Antibody Fv variants against an acyl carrier protein

The target was an acyl carrier protein from Streptosporangiales, with the sequence: MAHTEQDILAGLGEIIDEIAGVPAAEVTAEKSFVDDLDIDSLSMVEIAVAAQDKFGVEIPDDQLKDLKTVQDVINFIQK

The starting Fv (chains H: and L:, each numbered sequentially; target residues are unprefixed) was: VH: EVQLVESGGGLVQPGGSLRLSCAASGFTISRFAMDWVRQAPGKGLEWVADVSRGGASTIYNQRFKGRFTLSVDRSKNTLYLQMNSLRAEDTAVYYCARSSRILKIIAYWGQGTLVTVSS VL: DIQMTQSPSSLSASVGDRVTITCKASQDIDDYLAWYQQKPGKAPKLLIYSGSRRQTGVPSRFSGSGSGTDFTLTISSLQPEDFATYYCQQGDDGVWTFGQGTKVEIK

This is the structural model for those sequences.
Amino acid sequence: MAHTEQDILAGLGEIIDEIAGVPAAEVTAEKSFVDDLDIDSLSMVEIAVAAQDKFGVEIPDDQLKDLKTVQDVINFIQK
Amino acid sequence: EVQLVESGGGLVQPGGSLRLSCAASGFTISRFAMDWVRQAPGKGLEWVADVSRGGASTIYNQRFKGRFTLSVDRSKNTLYLQMNSLRAEDTAVYYCARSSRILKIIAYWGQGTLVTVSS
Amino acid sequence: DIQMTQSPSSLSASVGDRVTITCKASQDIDDYLAWYQQKPGKAPKLLIYSGSRRQTGVPSRFSGSGSGTDFTLTISSLQPEDFATYYCQQGDDGVWTFGQGTKVEIK
């Protein structure tokens, strides 16, 4: 079953809160991981790993650098 | 940026006690897994203790359980290692570290603090 | 209990040499293997995680390979700043195990 944007956003909010300490309420689709949420590069890898497990997708390392906003990750998961 | 600064090391006699501190900056310490790792002079790395994010579980290397206690002070953003009944073999540099149980690594290390147990 | 065995324990090499260090786990750890570099008087520094992924800021001459039980760290062209001790590490649920270390010295 495909995930809705709302389900993905909620799941990412929980992951980012748990891994990077950013409150889930601050995690909105337009936010930049680096510029808005102050997420360091290692935490970004942790978030990607957790998202792969939760949503059943694979995010290759070479594509991770192109995922700059929460919306980018949502779009990637929805393909 | 992520920084970890250990303190509290020094010379202590066998049987004595010492509390090490690790001041964290650039992140909220309770939101991450944290570790103590030691290294005796000229020797390899030896894991001492780990606390999960949020303090839900604390795990000790069996060799040190009962003598060493890990704790976190959230208000000071500081990790502690209380060491009791110290022995000469406990002489080592003690590193504070931020780890990831997801990536299964010890990602960020402090500079270490030297503990010398000698008469 | 998982044991991590590094080979060799020490080696001598010249600047420009290709250096290979191996690490063997006593049981299958998938690709959850990390490599650290430690210079005298300094804290260890993460180089490689997940078997082959390079940490940010680590030069491309460092590469990791392997999975299961047999892992390799390669330095393709040794530089003066690479003379250090290297450790492999595995862990799960906050229990961490290190290899005994490999000292890379100037020939």
């Amino acid at each position: 079953m495909a995930h809705t944007e709302q389900d993905i956003l909620a799941g990412l909010g929980e992951i980012i809160d748990e891994i990077a300490g950013v409150p889930a309420a601050e995690v909105t689709a337009e936010k930049s991981f680096v510029d808005d949420l102050d997420i360091d590069s290692l935490s970004m890898v942790e978030i990607a790993v957790a998202a792969q497990d939760k949503f059943g997708v694979e995010i290759p390392d070479d594509q991770l650098k192109d995922l700059k906003t929460v919306q980018d990750v949502i779009n990637f998961i929805q393909k | 940026e992520v920084q970890l600064v250990e303190s509290g090391g020094g010379l202590v006699q066998p049987g004595g006690s010492l509390r090490l501190s690790c001041a964290a900056s650039g992140f909220t310490i309770s939101r991450f897994a944290m570790d103590w790792v030691r290294q005796a002079p000229g020797k390899g790395l030896e894991w001492v203790a780990d606390v999960s994010r949020g303090g839900a579980s604390t795990i000790y290397n069996q060799r040190f359980k009962g003598r060493f206690t890990l704790s976190v002070d959230r208000s000071k953003n500081t990790l502690y290692l209380q060491m009791n009944s110290l022995r000469a073999e406990d002489t080592a540099v003690y590193y504070c570290a931020r780890s990831s149980r997801i990536l299964k690594i010890i990602a960020y290390w402090g500079q270490g603090t030297l503990v010398t147990v000698s008469s | 209990d998982i044991q991590m065995t590094q080979s060799p324990s020490s080696l001598s090499a010249s600047v420009g040499d290709r250096v290979t260090i191996t690490c063997k786990a006593s049981q299958d750890i998938d690709d959850y293997l990390a490599w650290y570099q430690q210079k005298p008087g300094k804290a260890p520094k993460l180089l490689i995680y997940s078997g082959s992924r390079r940490q940010t800021g680590v030069p491309s001459r460092f590469s990791g390979s392997g999975s299961g039980t047999d892992f390799t760290l390669t330095i393709s062209s040794l530089q003066p700043e690479d003379f250090a001790t290297y450790y492999c590490q595995q862990g799960d649920d906050g229990v961490w195990t290190f290899g005994q270390g490999t000292k890379v010295e100037i020939k």

All structures and outcomes here were predicted by a model, and none was tested experimentally.

The first variant was H:F32M + H:S100Y. H:F32 had rested against I19 and A20, and H:S100 had hydrogen-bonded to E46. The pair gave a predicted gain and became the reference. H:M32 only grazed S43, but H:Y100 hydrogen-bonded to D40 and lay against L42, S43 and E46, while the H:R101 and H:I102 backbone gained hydrogen bonds to E46. The ring probably filled space that serine left empty, although the edits were not separated here.

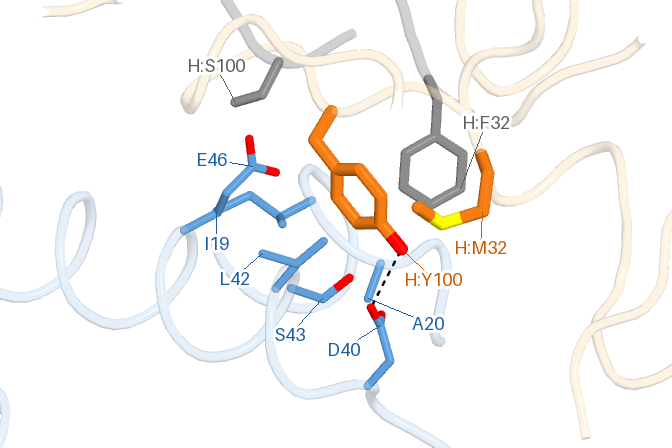
H:S100Y + H:F32M near I19, A20, D40, L42, S43 and E46, with old side chains gray, new ones orange and target residues blue. These views use one predicted model apiece and draw its polar contacts as dashes; the text counts only contacts that most of the models share.

In H:L103V + L:Q55D, the heavy-chain leucine had contacted L42, V45 and E46, and the light-chain glutamine L42. Predicted binding was essentially unchanged, and the reference was kept. H:V103 retained only E46, and L:D55 scarcely reached L42. A new contact between L:L46 and L42 may have compensated.

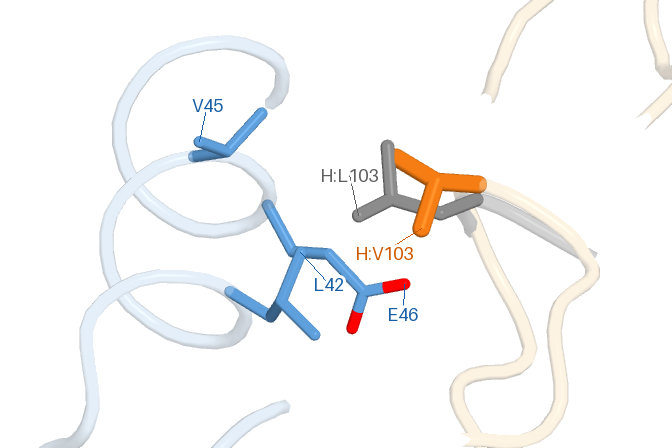
H:L103V with target residues L42, V45 and E46.

H:A107G removed a CDR-H3 methyl group that had only brushed L42. This variant was superior by the score and became the reference. Glycine made little contact itself, but L:L46 now packed against L42, suggesting that the extra room or flexibility let neighbors settle around that leucine.

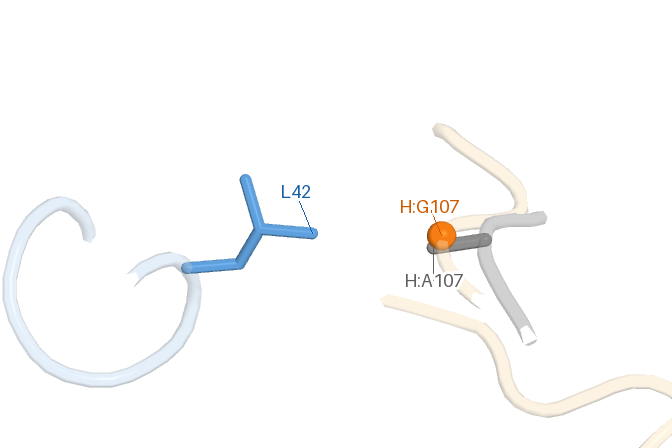
H:A107G beside target L42.

H:I102E replaced an isoleucine that lay against I19, E46 and V49. The predicted loss was large. Glutamate kept the backbone hydrogen bond to E46 but gave up I19 and V49. It probably suffered both from leaving this hydrophobic patch uncovered and from placing a negative charge beside E46.

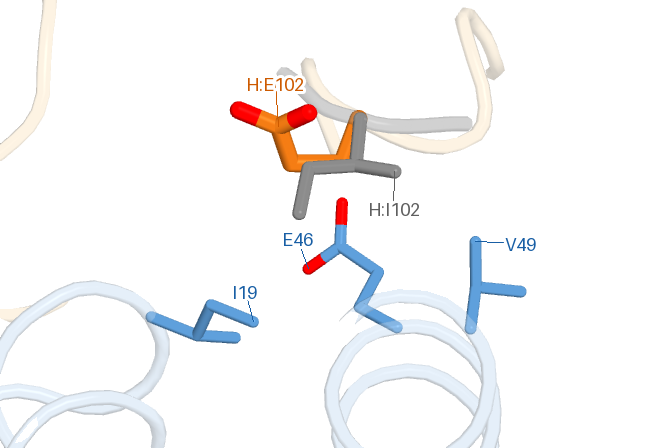
H:I102E with target residues I19, E46 and V49.

H:R31L + H:I102H changed the same isoleucine and an arginine that touched G21. By the model, this variant was much less likely to bind. The binder shifted: H:L31 met E18, H:H102 contacted V45, V49 and D61, and both H:R98 and H:Y100 lost their bonds to D40. A polar ring may have fitted the isoleucine's site poorly, though either edit could have contributed.

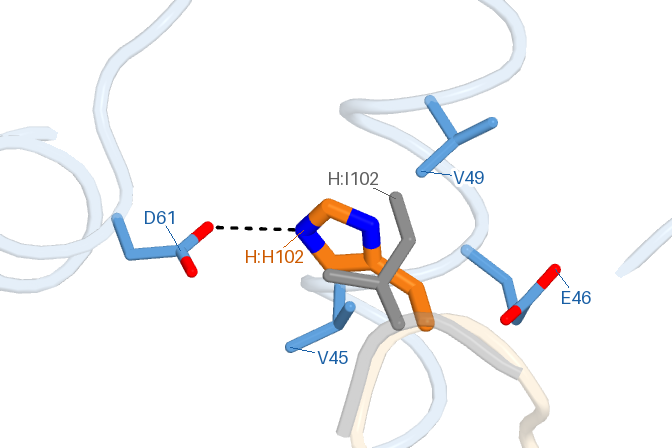
H:I102H near V45, E46, V49 and D61, with the earlier binder laid onto the variant's pose.

H:Y100D removed the ring spanning D40, L42, S43 and E46. It was predicted to diminish binding sharply, and no reliable binding geometry emerged. A carboxylate between D40 and E46 would probably be repelled by both.

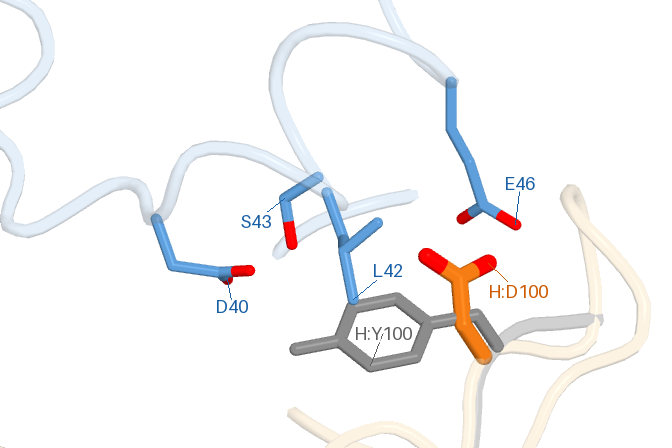
H:Y100D laid onto the reference pose, with D40, L42, S43 and E46.

H:Y100N + L:Y49F altered that tyrosine and a framework tyrosine resting on L42. The variant was about level with the reference by the score and was not adopted. In a shifted pose, H:N100 hydrogen-bonded to E46 and L:F49 contacted V45. H:R98 lost its salt bridge to D40, but new hydrogen bonds to I19, S41 and S43 may have offset this. Tyrosine was thus not the only workable residue at H:100.

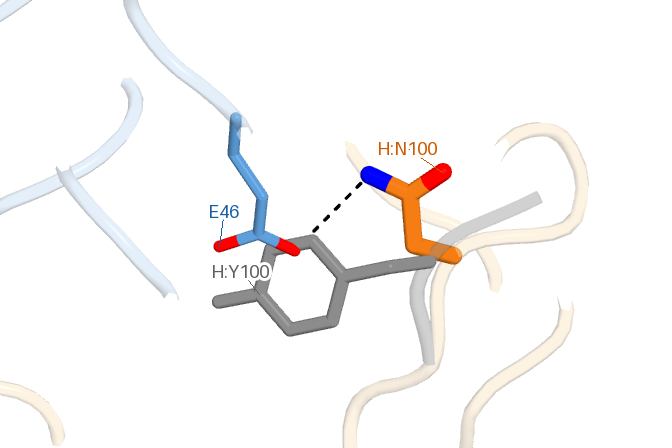
H:Y100N and target E46, with the earlier binder laid onto the variant's pose.

H:Y100D + L:R53I combined the aspartate substitution with removal of an arginine that formed a salt bridge to D61. The variant was far inferior by the score, and the model could not place it with confidence. H:Y100D had done the same alone, so little could be learned about L:R53I.

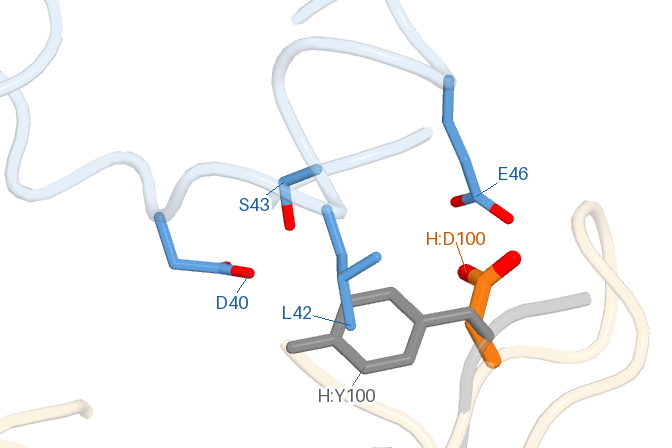
H:Y100D from the paired variant laid onto the reference pose, with D40, L42, S43 and E46.

H:R31L + L:R53N replaced the arginines contacting G21 and D61, respectively. There was no clear predicted change, and the reference stood. H:L31 still touched G21, and L:N53 hydrogen-bonded to D61, so neither charge appeared essential. This tolerance pointed to H:I102H as the likelier cause of the earlier loss with H:R31L + H:I102H.

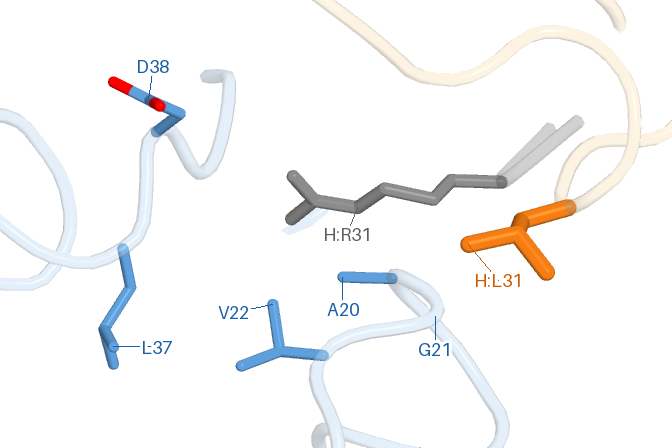
H:R31L near target residues A20, G21 and D38.

H:Y100F + H:G107L removed the hydroxyl bonded to D40 and added bulk where glycine had just skimmed L42. A large predicted loss followed, with no dependable pose. Crowding at H:107 would fit the earlier benefit of glycine, but the missing hydroxyl could also have mattered.

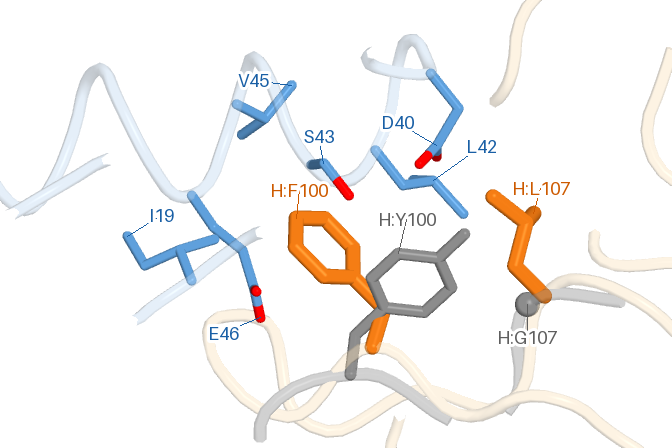
H:Y100F + H:G107L laid onto the reference pose, near D40, L42, S43 and E46.

H:Y100S restored the starting serine in place of the ring that covered D40, L42, S43 and E46. The model rated it much less likely to bind. Serine reached only E46, and the backbone of H:R101, H:I102 and H:L103 lost its hydrogen bonds to that glutamate. This single edit suggested that tyrosine helped seat the loop and accounted for much of the first gain.

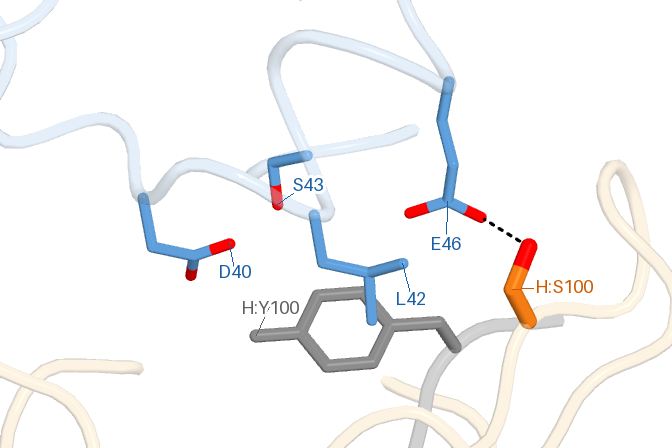
H:Y100S with target residues D40, L42, S43 and E46.

H:L103K + L:Y49W changed a leucine contacting L42, V45 and E46 and the framework tyrosine on L42. The pair was predicted to diminish binding greatly. H:K103 formed a salt bridge with D61 and L:W49 spread over S41, L42 and V45, but the binder moved and H:R98 lost D40. The added charge, the bulk or both probably displaced a better arrangement.

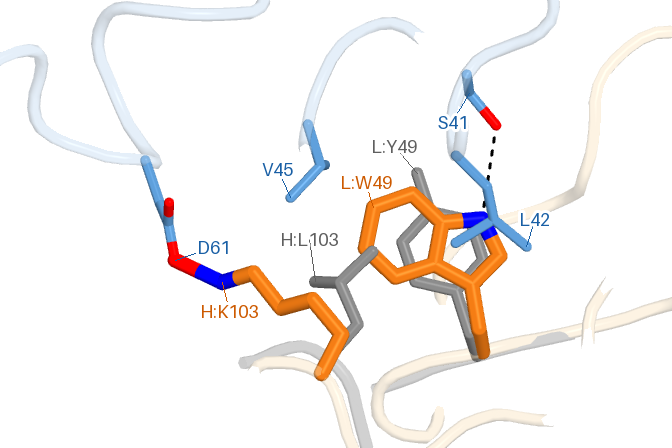
H:L103K + L:Y49W near S41, L42, V45 and D61, with the earlier binder laid onto the variant's pose.

L:Y49L alone replaced the framework ring that lay on L42. It was inferior by the score. Leucine hardly reached L42, and a new contact between L:R53 and V45 did not make up the difference. An aromatic ring probably covered this surface better.

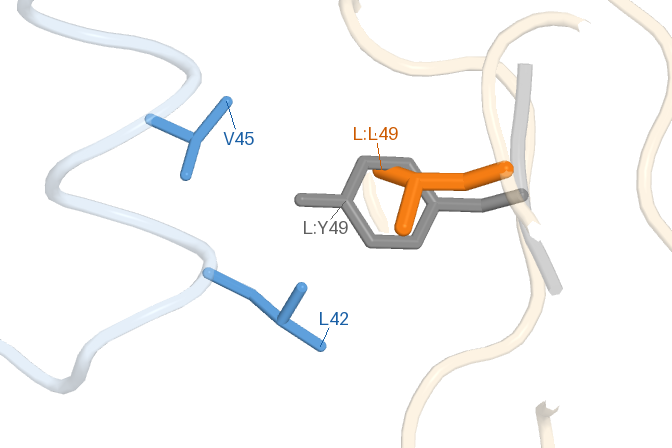
L:Y49L with target residues L42 and V45.

In H:R53Q + L:D31K, the arginine had touched E18 and hydrogen-bonded to the D17 and E18 backbone, while the aspartate had no persistent target contact. The pair was predicted to boost binding and became the reference. H:Q53 kept only the E18 backbone bond, L:K31 made no lasting contact, and H:M32 gained A20. These contacts did not clearly explain the gain. The more positive net charge may have suited the acidic target, but neither edit was tried alone.

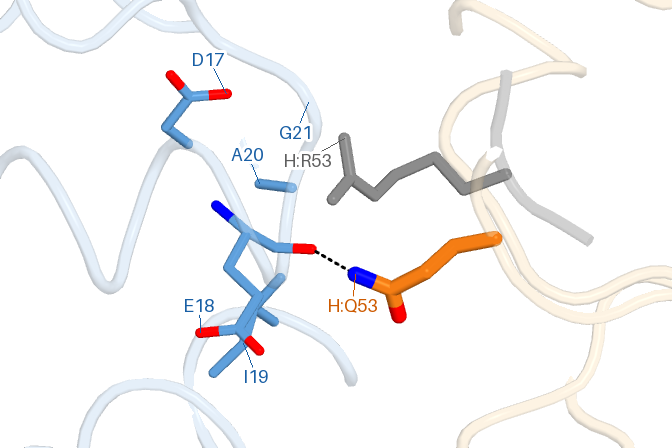
H:R53Q near target residues D17, E18 and I19.

H:Q53Y + H:L103A replaced the glutamine bonded to E18 and the leucine lying on V45 and E46. The result was a large predicted loss. H:Y53 found no stable partner, H:A103 kept only E46, and H:Y108 lost L42. Because valine at H:103 had also given up V45 without a net penalty, that lost contact alone was an unlikely explanation.

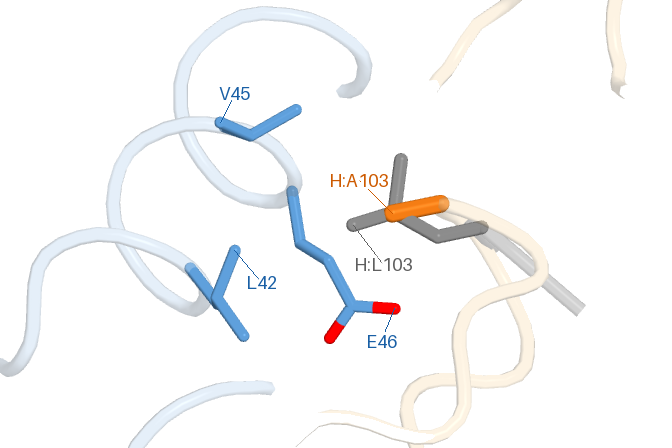
H:L103A with target residues L42, V45 and E46.

The best design carried H:F32M + H:R53Q + H:S100Y + H:A107G + L:D31K. It was far superior to the start by the score, with a confidently modelled interface, and its sequence was: VH: EVQLVESGGGLVQPGGSLRLSCAASGFTISRMAMDWVRQAPGKGLEWVADVSQGGASTIYNQRFKGRFTLSVDRSKNTLYLQMNSLRAEDTAVYYCARSYRILKIIGYWGQGTLVTVSS VL: DIQMTQSPSSLSASVGDRVTITCKASQDIDKYLAWYQQKPGKAPKLLIYSGSRRQTGVPSRFSGSGSGTDFTLTISSLQPEDFATYYCQQGDDGVWTFGQGTKVEIK

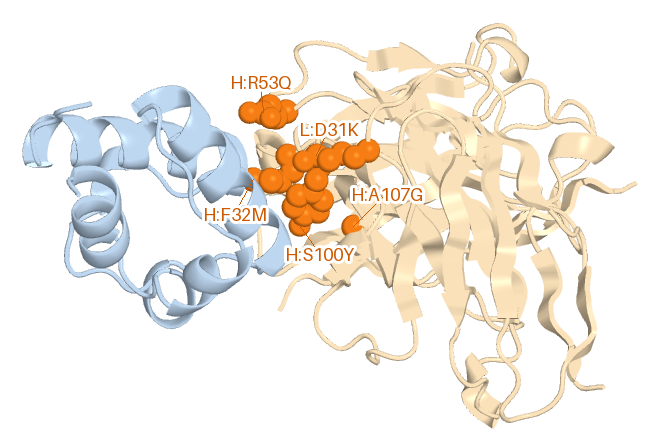
The final complex, with the target pale blue, the binder pale orange and side chains that differ from the start as orange spheres.

Overall, the predictions favored hydrophobic cover for the target's helical surface and hydrogen-bond donors or positive charge for its acidic residues. CDR-H3 carried most of the interface. H:R98 paired with D40, tyrosine at H:100 bridged D40 and L42, and the H:101–103 backbone bonded to E46. The preferred side chains were isoleucine at H:102 against I19 and V49, a medium aliphatic residue at H:103, glycine at H:107 and an aromatic ring at L:49. H:I105, H:Y108 and L:L46 completed the packing around L42.

At the edges, H:R31 and L:R53 tolerated neutral replacements, and glutamine at H:53 with lysine at L:31 was favored as a pair. The predictions argued most clearly against acidic residues at H:100 or H:102, serine at H:100 and leucine at L:49. Histidine at H:102, lysine or alanine at H:103, bulk at H:107, tyrosine at H:53 and tryptophan at L:49 were also disfavored, though only in combination with other edits.